User: The target is the heterocyst frequency control protein PatD from Moorena.

Target sequence: MLSQSHDQALREFQQALEQMYCQVDPDDVARSALQEQFQALKGLFITQIASISASDIPLDYVSRWQSLKTEIYKQIRLLENDLMLLQASRSAETAKLRQKGVCDRIQTLIQYCQGWLQQSQEQP

Starting binder: DEEELLRFLMENFEFKLEELARAGDGGDDDAVRDALEEYFEDVSRILRKRGLLPILREFMRFVRRRMR

Model: All structures and binding outcomes here are computational estimates, and none has been measured.

User: What happens with E11G, F15E and D42E in the binder?

Model: The starting design has no reliable placement on the target, so these residues have no known partners. The variant ranks worse. It cannot be placed either, leaving no contacts to explain the result.

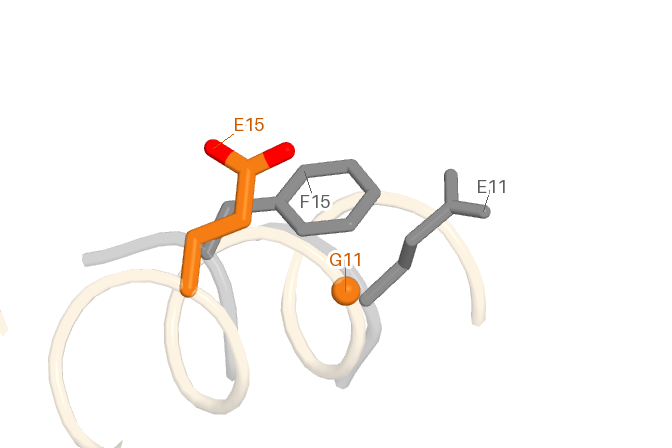
F15E and E11G, with the old binder laid onto the new pose, old side chains gray, new ones orange, and no target residue (otherwise blue) near enough to draw. Dashes in these pictures mark polar contacts in a single prediction; the text follows the consensus of the predictions, so the two can differ.

User: What about E11N, F15Y and I46N?

Model: E11 and F15 lie in helix 1 and I46 in helix 2, all without assignable contacts. The calculation disfavors this variant. Its position on the target remains uncertain, as does the cause, and the starting sequence stays the working design.

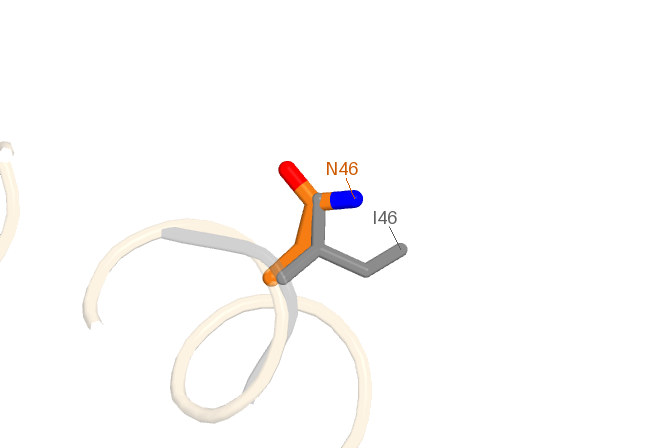
I46N, with the old binder laid onto the new pose and no target residue within drawing range.

User: And Y39Q with I46V?

Model: Neither helix 2 residue has a known partner beforehand. This variant ranks far better and becomes the working design. A defined pose appears, with Q39 grazing target N81 and L85, and V46 grazing target L85 and A88. Smaller side chains may let the helix settle against the target, though neither change can be credited alone.

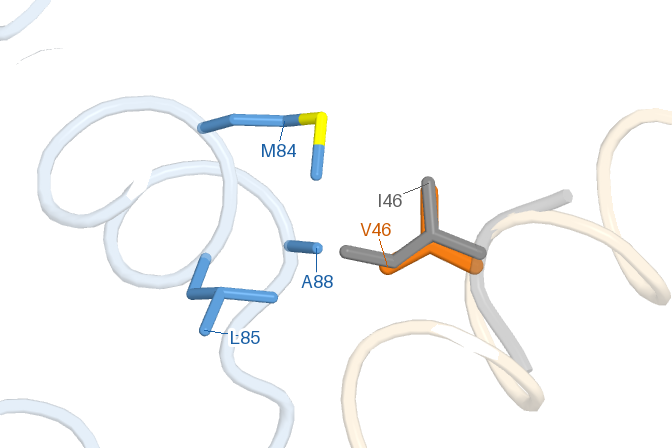
I46V beside target M84, L85 and A88.

User: Keeping those two changes, how do L5F and K49Q fare?

Model: L5 in helix 1 and K49 in helix 2 make no lasting contact with the target. The pair is predicted to destabilize the complex and is dropped. F5 rests on target M84 and Q49 brushes A88 and R90, while binder R45 loses both its packing and its like-charge proximity to target R90. These mixed shifts do not clearly explain the decline.

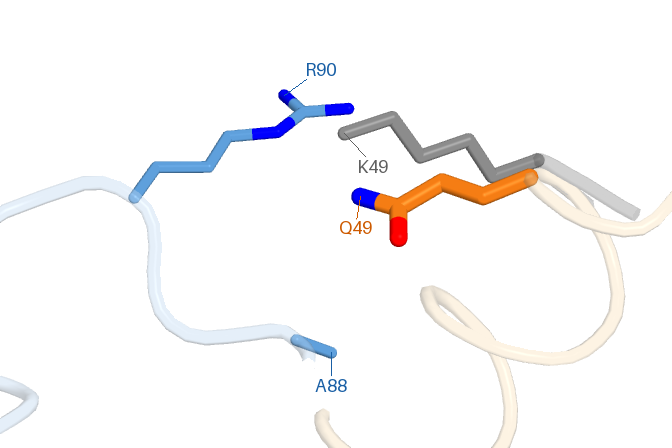
K49Q near target A88 and R90.

User: What do Q39R, D42N and R45E do?

Model: Along helix 2, Q39 skims target N81 and L85, D42 lies against L85 and forms a salt bridge with R98, and R45 leans on the similarly charged R90. The variant ranks far worse. No dependable pose survives. Neutralizing D42 removes the charge that pairs with target R98, a plausible cause, although the other changes may contribute.

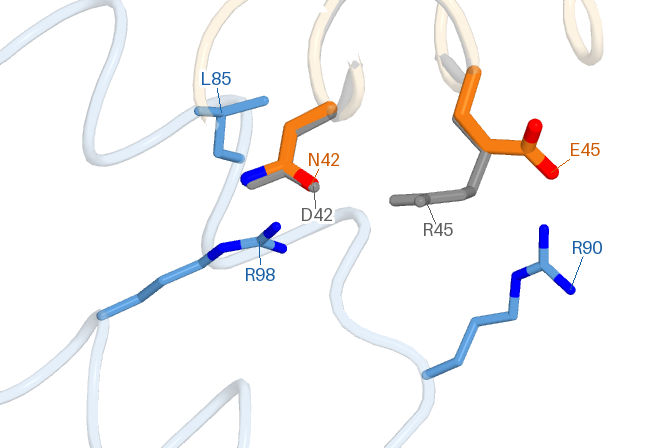
D42N and R45E laid onto the earlier pose, with target L85, R90 and R98.

User: How about K16Q and R22W?

Model: In helix 1, K16 touches target L78 near the positive R105, and R22 pairs with target E71 near the positive K74. The calculation strongly disfavors the variant. Its placement becomes uncertain, suggesting that relief from like charges does not make up for the salt bridge and packing these residues supply.

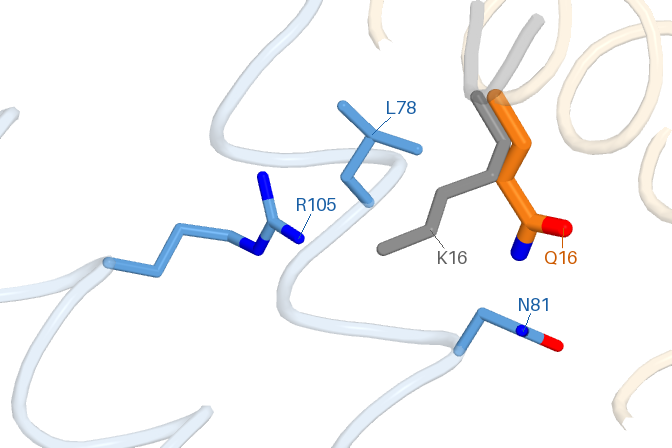
K16Q with target L78, N81 and R105.

User: What follows from F8Y, F15D and V46I?

Model: F8 sits against target R77, E80 and N81, F15 against Y73, K74, R77 and L78, and V46 just reaches L85 and A88. A large destabilization is predicted. The binder has no reliable pose, perhaps because a short, charged aspartate cannot replace a ring that covers nonpolar surface, including the carbon stems of lysine and arginine.

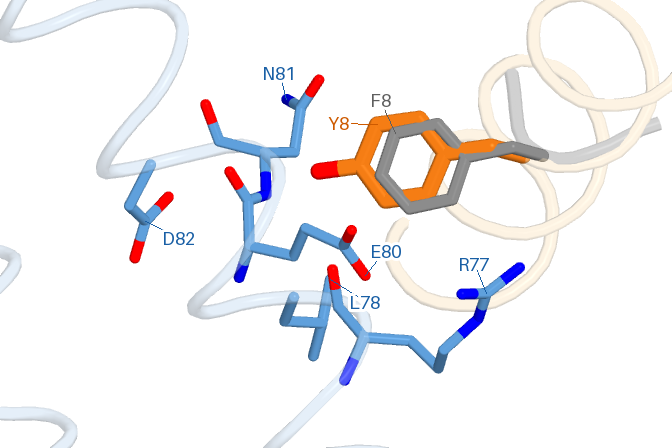
F8Y laid onto the earlier pose, among target R77, L78, E80, N81 and D82.

User: And N12T, F15D and L47I?

Model: N12 hydrogen bonds to the backbone of target R77 and touches L78 and N81. F15 covers the neighboring patch, while L47 in helix 2 has no steady partner. This variant ranks far worse, with no trustworthy placement. F15D is again a suspect, but it is not isolated.

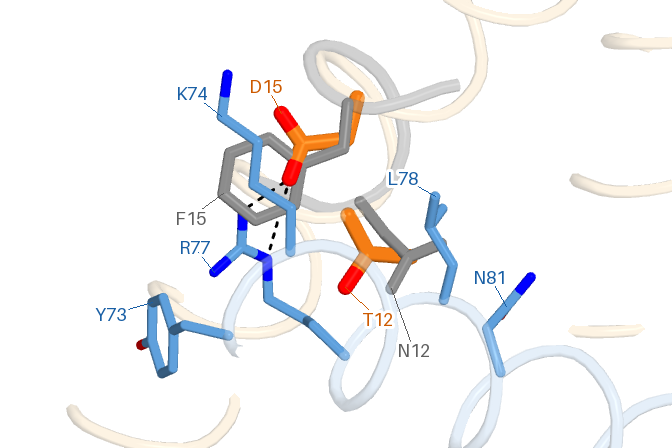
F15D and N12T with target Y73, K74, R77, L78 and N81.

User: What about F8Y, L9H and F15E, all in helix 1?

Model: The two phenylalanines cover the target helix between Y73 and N81, and L9 lightly meets target N81. The combination is heavily disfavored, and no new contacts can be assigned. All three changes add polarity, which probably undermines a face that relies on nonpolar packing.

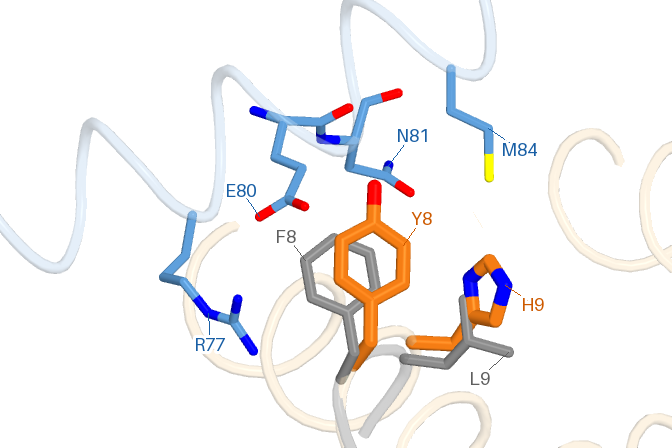
F8Y and L9H laid onto the earlier pose, near target R77, E80, N81 and M84.

User: How do F15L and F59Y compare?

Model: F15 contacts target Y73, K74, R77 and L78, whereas F59 in helix 3 has no persistent contact. The ranking is essentially unchanged, so the working design stays. L15 keeps those partners except Y73, and Y59 gains none. A sizable hydrophobic side chain seems sufficient at position 15, even without a ring.

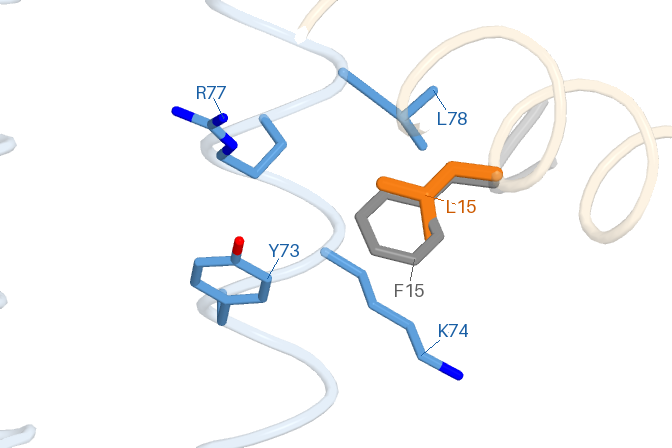
F15L against target Y73, K74, R77 and L78.

User: What if F15L comes with N12V and E38A?

Model: F15 occupies its usual patch, N12 bonds to the target R77 backbone and touches L78 and N81, and E38 in helix 2 has no regular partner. The result is roughly a tie, and nothing is carried forward. V12 meets target N81, and L15 meets K74 and L78. Binder E11 gains packing on target R77, and V46 on M84, which may offset the lost hydrogen bond.

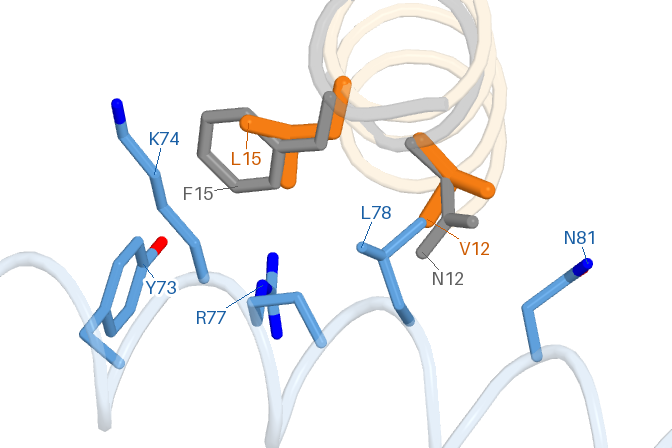
F15L and N12V beside target Y73, K74, R77, L78 and N81.

User: What happens with F15P, E19R and R45M?

Model: F15 lies among target Y73, K74, R77 and L78, E19 forms a salt bridge with target R105, and R45 rests on R90. The variant is predicted to destabilize the complex severely and lacks a credible pose. Proline probably distorts helix 1, while R19 would put a positive charge opposite target R105.

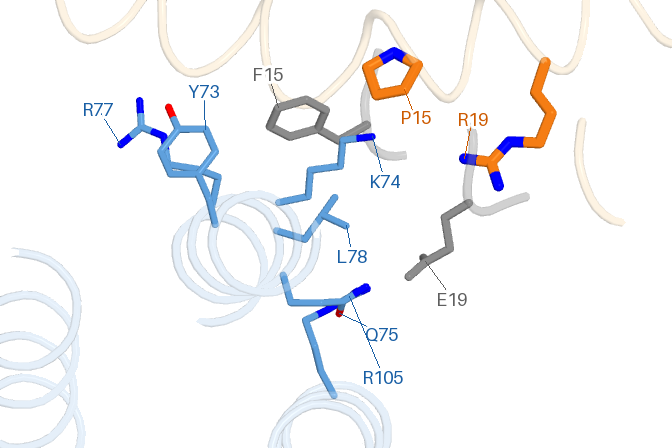
F15P and E19R laid onto the earlier pose, with target Y73, K74, Q75, R77, L78 and R105.

User: And F15L, V43A and V46I?

Model: F15 holds the same patch, while in helix 2 V43 grazes target N81 and L85, and V46 grazes L85 and A88. This one ranks far worse. L15 retains target K74, R77 and L78, A43 loses contact, and I46 presses on M84, L85 and A88. Binder K16 and R45 stop packing against target L78 and R90, respectively. Since F15L is tolerated elsewhere, the helix 2 changes are likelier causes, perhaps by shifting how the binder sits.

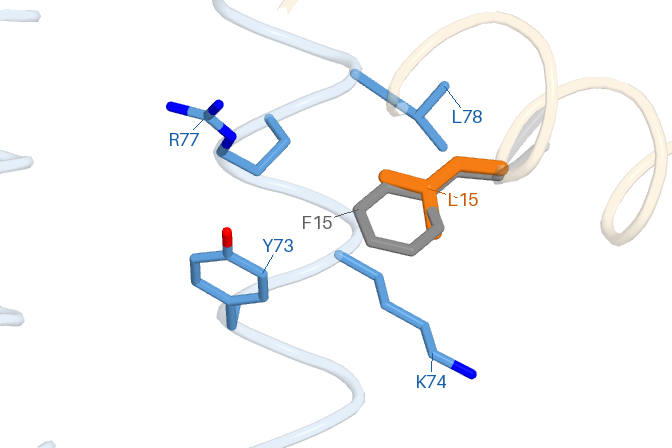
F15L with target Y73, K74, R77 and L78.

User: How does F15L do alongside I55V?

Model: F15 again starts against target Y73, K74, R77 and L78, and I55 in helix 3 has no stable contact. The calculation shows no real preference, and neither change is kept. L15 gives up only Y73, and V55 picks up no partner, supporting leucine as an adequate substitute at position 15.

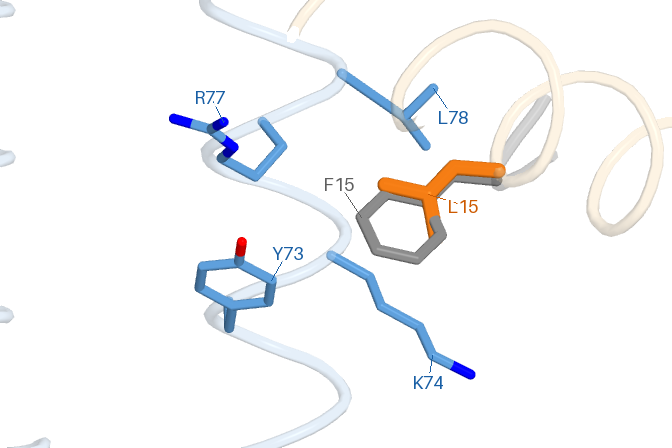
F15L facing target Y73, K74, R77 and L78.

User: What about R7A, N12V and Q39M?

Model: R7 in helix 1 has no lasting partner, N12 bonds to the target R77 backbone and touches L78 and N81, and Q39 brushes N81 and L85. The variant is favored and becomes the working design. V12 nestles against target R77 and N81, M39 skims N81, A7 stays free, and binder V46 gains packing on target M84. Better nonpolar fit may be responsible, but N12V also appears in an earlier tie, so the credit belongs to the combination.

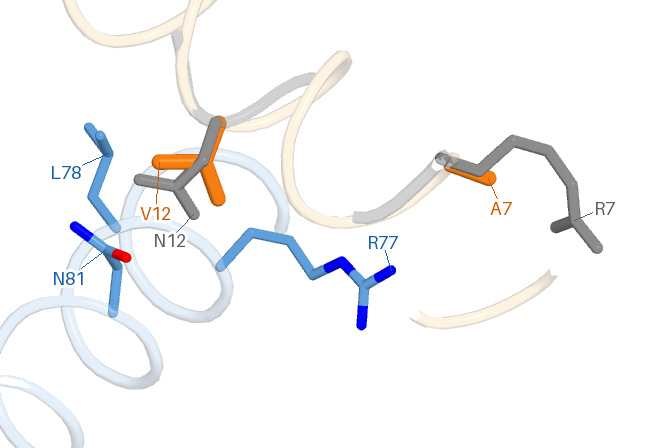
N12V and R7A with target R77, L78 and N81.

User: From there, what do R22Q, D42Y and R50P do?

Model: R22 pairs with target E71, D42 pairs with R98 and touches L85, and R50 in helix 2 rests on M84. The variant ranks far worse. Q22 and P50 hold no contacts, and Y42 lies on target M84. Binder E38 and E41 take over target L85 and R98, but K16 loses target L78 and V46 loses M84. Losing the original salt bridges and putting proline in a helix probably outweigh those replacements.

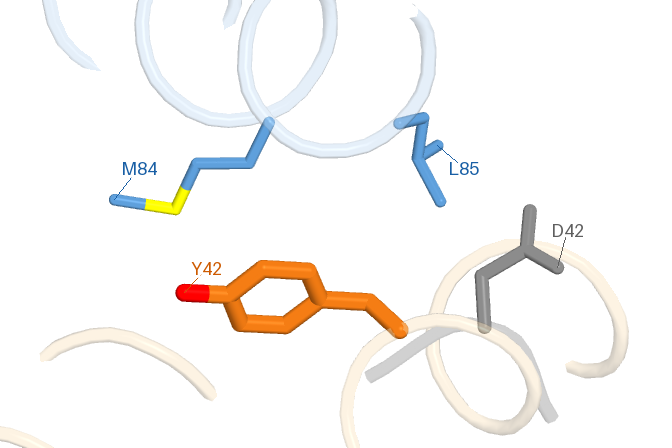
D42Y, with the old binder laid onto the new pose, near target M84 and L85.

User: How about E11Q and V12T?

Model: E11 now packs against and hydrogen bonds to target Y73 and forms a salt bridge with R77, while V12 touches R77 and N81. The pair is strongly disfavored. Q11 hydrogen bonds to both partners but lacks the salt bridge, and T12 keeps the valine's neighbors. Binder V46 loses target M84, and K49 approaches the positive target R90. The lost charge or the added hydroxyl may matter despite the similar shapes.

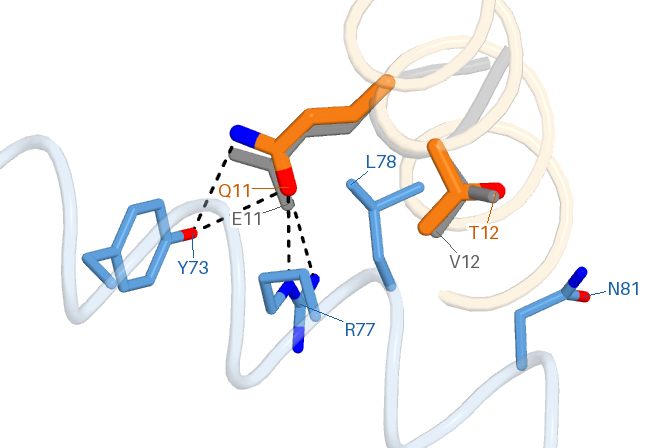
E11Q and V12T beside target Y73, R77, L78 and N81.

User: And E11M with R45G?

Model: E11 engages target Y73 and R77, while R45 sits near the like charges of target R90 and R98. The changes are predicted to destabilize the complex greatly, leaving no reliable pose. Methionine cannot supply the salt bridge and glycine may loosen helix 2, so either could be the cause.

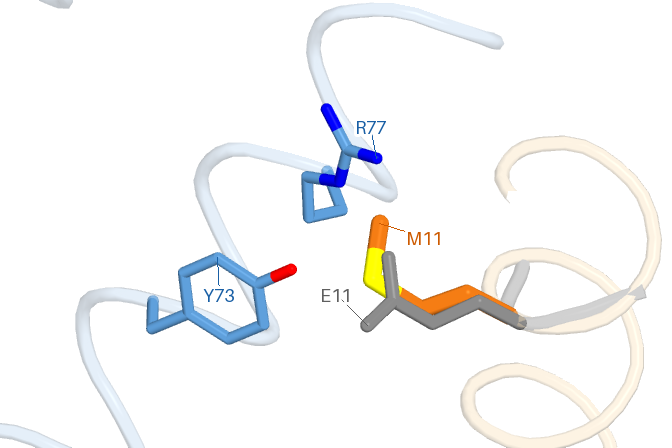
E11M laid onto the earlier pose, with target Y73 and R77.

User: Which design ranks best overall?

Model: The one carrying R7A, N12V, Y39M and I46V relative to the start. It ranks far better than the starting binder and has a confidently predicted interface.

Final binder: DEEELLAFLMEVFEFKLEELARAGDGGDDDAVRDALEEMFEDVSRVLRKRGLLPILREFMRFVRRRMR

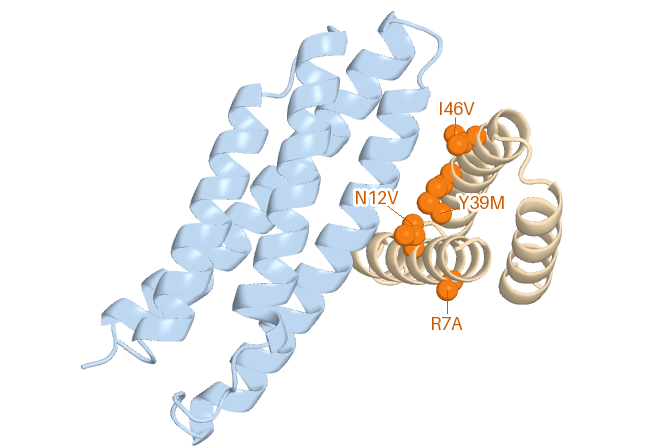
The whole final complex, with the target pale blue, the binder pale orange and side chains that differ from the start as orange spheres.

User: What does this target want from a binder?

Model: The predictions favor a nonpolar face on helix 1, with F8, V12 and F15 covering the target helix from Y73 to N81. Leucine is tolerated at position 15, whereas every variant with an acid or proline there is disfavored. Complementary charges surround that face: binder E11 pairs with target R77, E18 with K74, E19 with R105, and R22 with E71.

On helix 2, they favor an acidic D42 against target L85 and R98, with compact V46 and the long side chain of R50 on target M84. Both variants that restore isoleucine at position 46 rank far worse.

Because the changes come in groups, these preferences are inferences. The calculations argue against removing or reversing the paired charges, making the nonpolar face more polar, and placing proline or glycine in the contacting helices.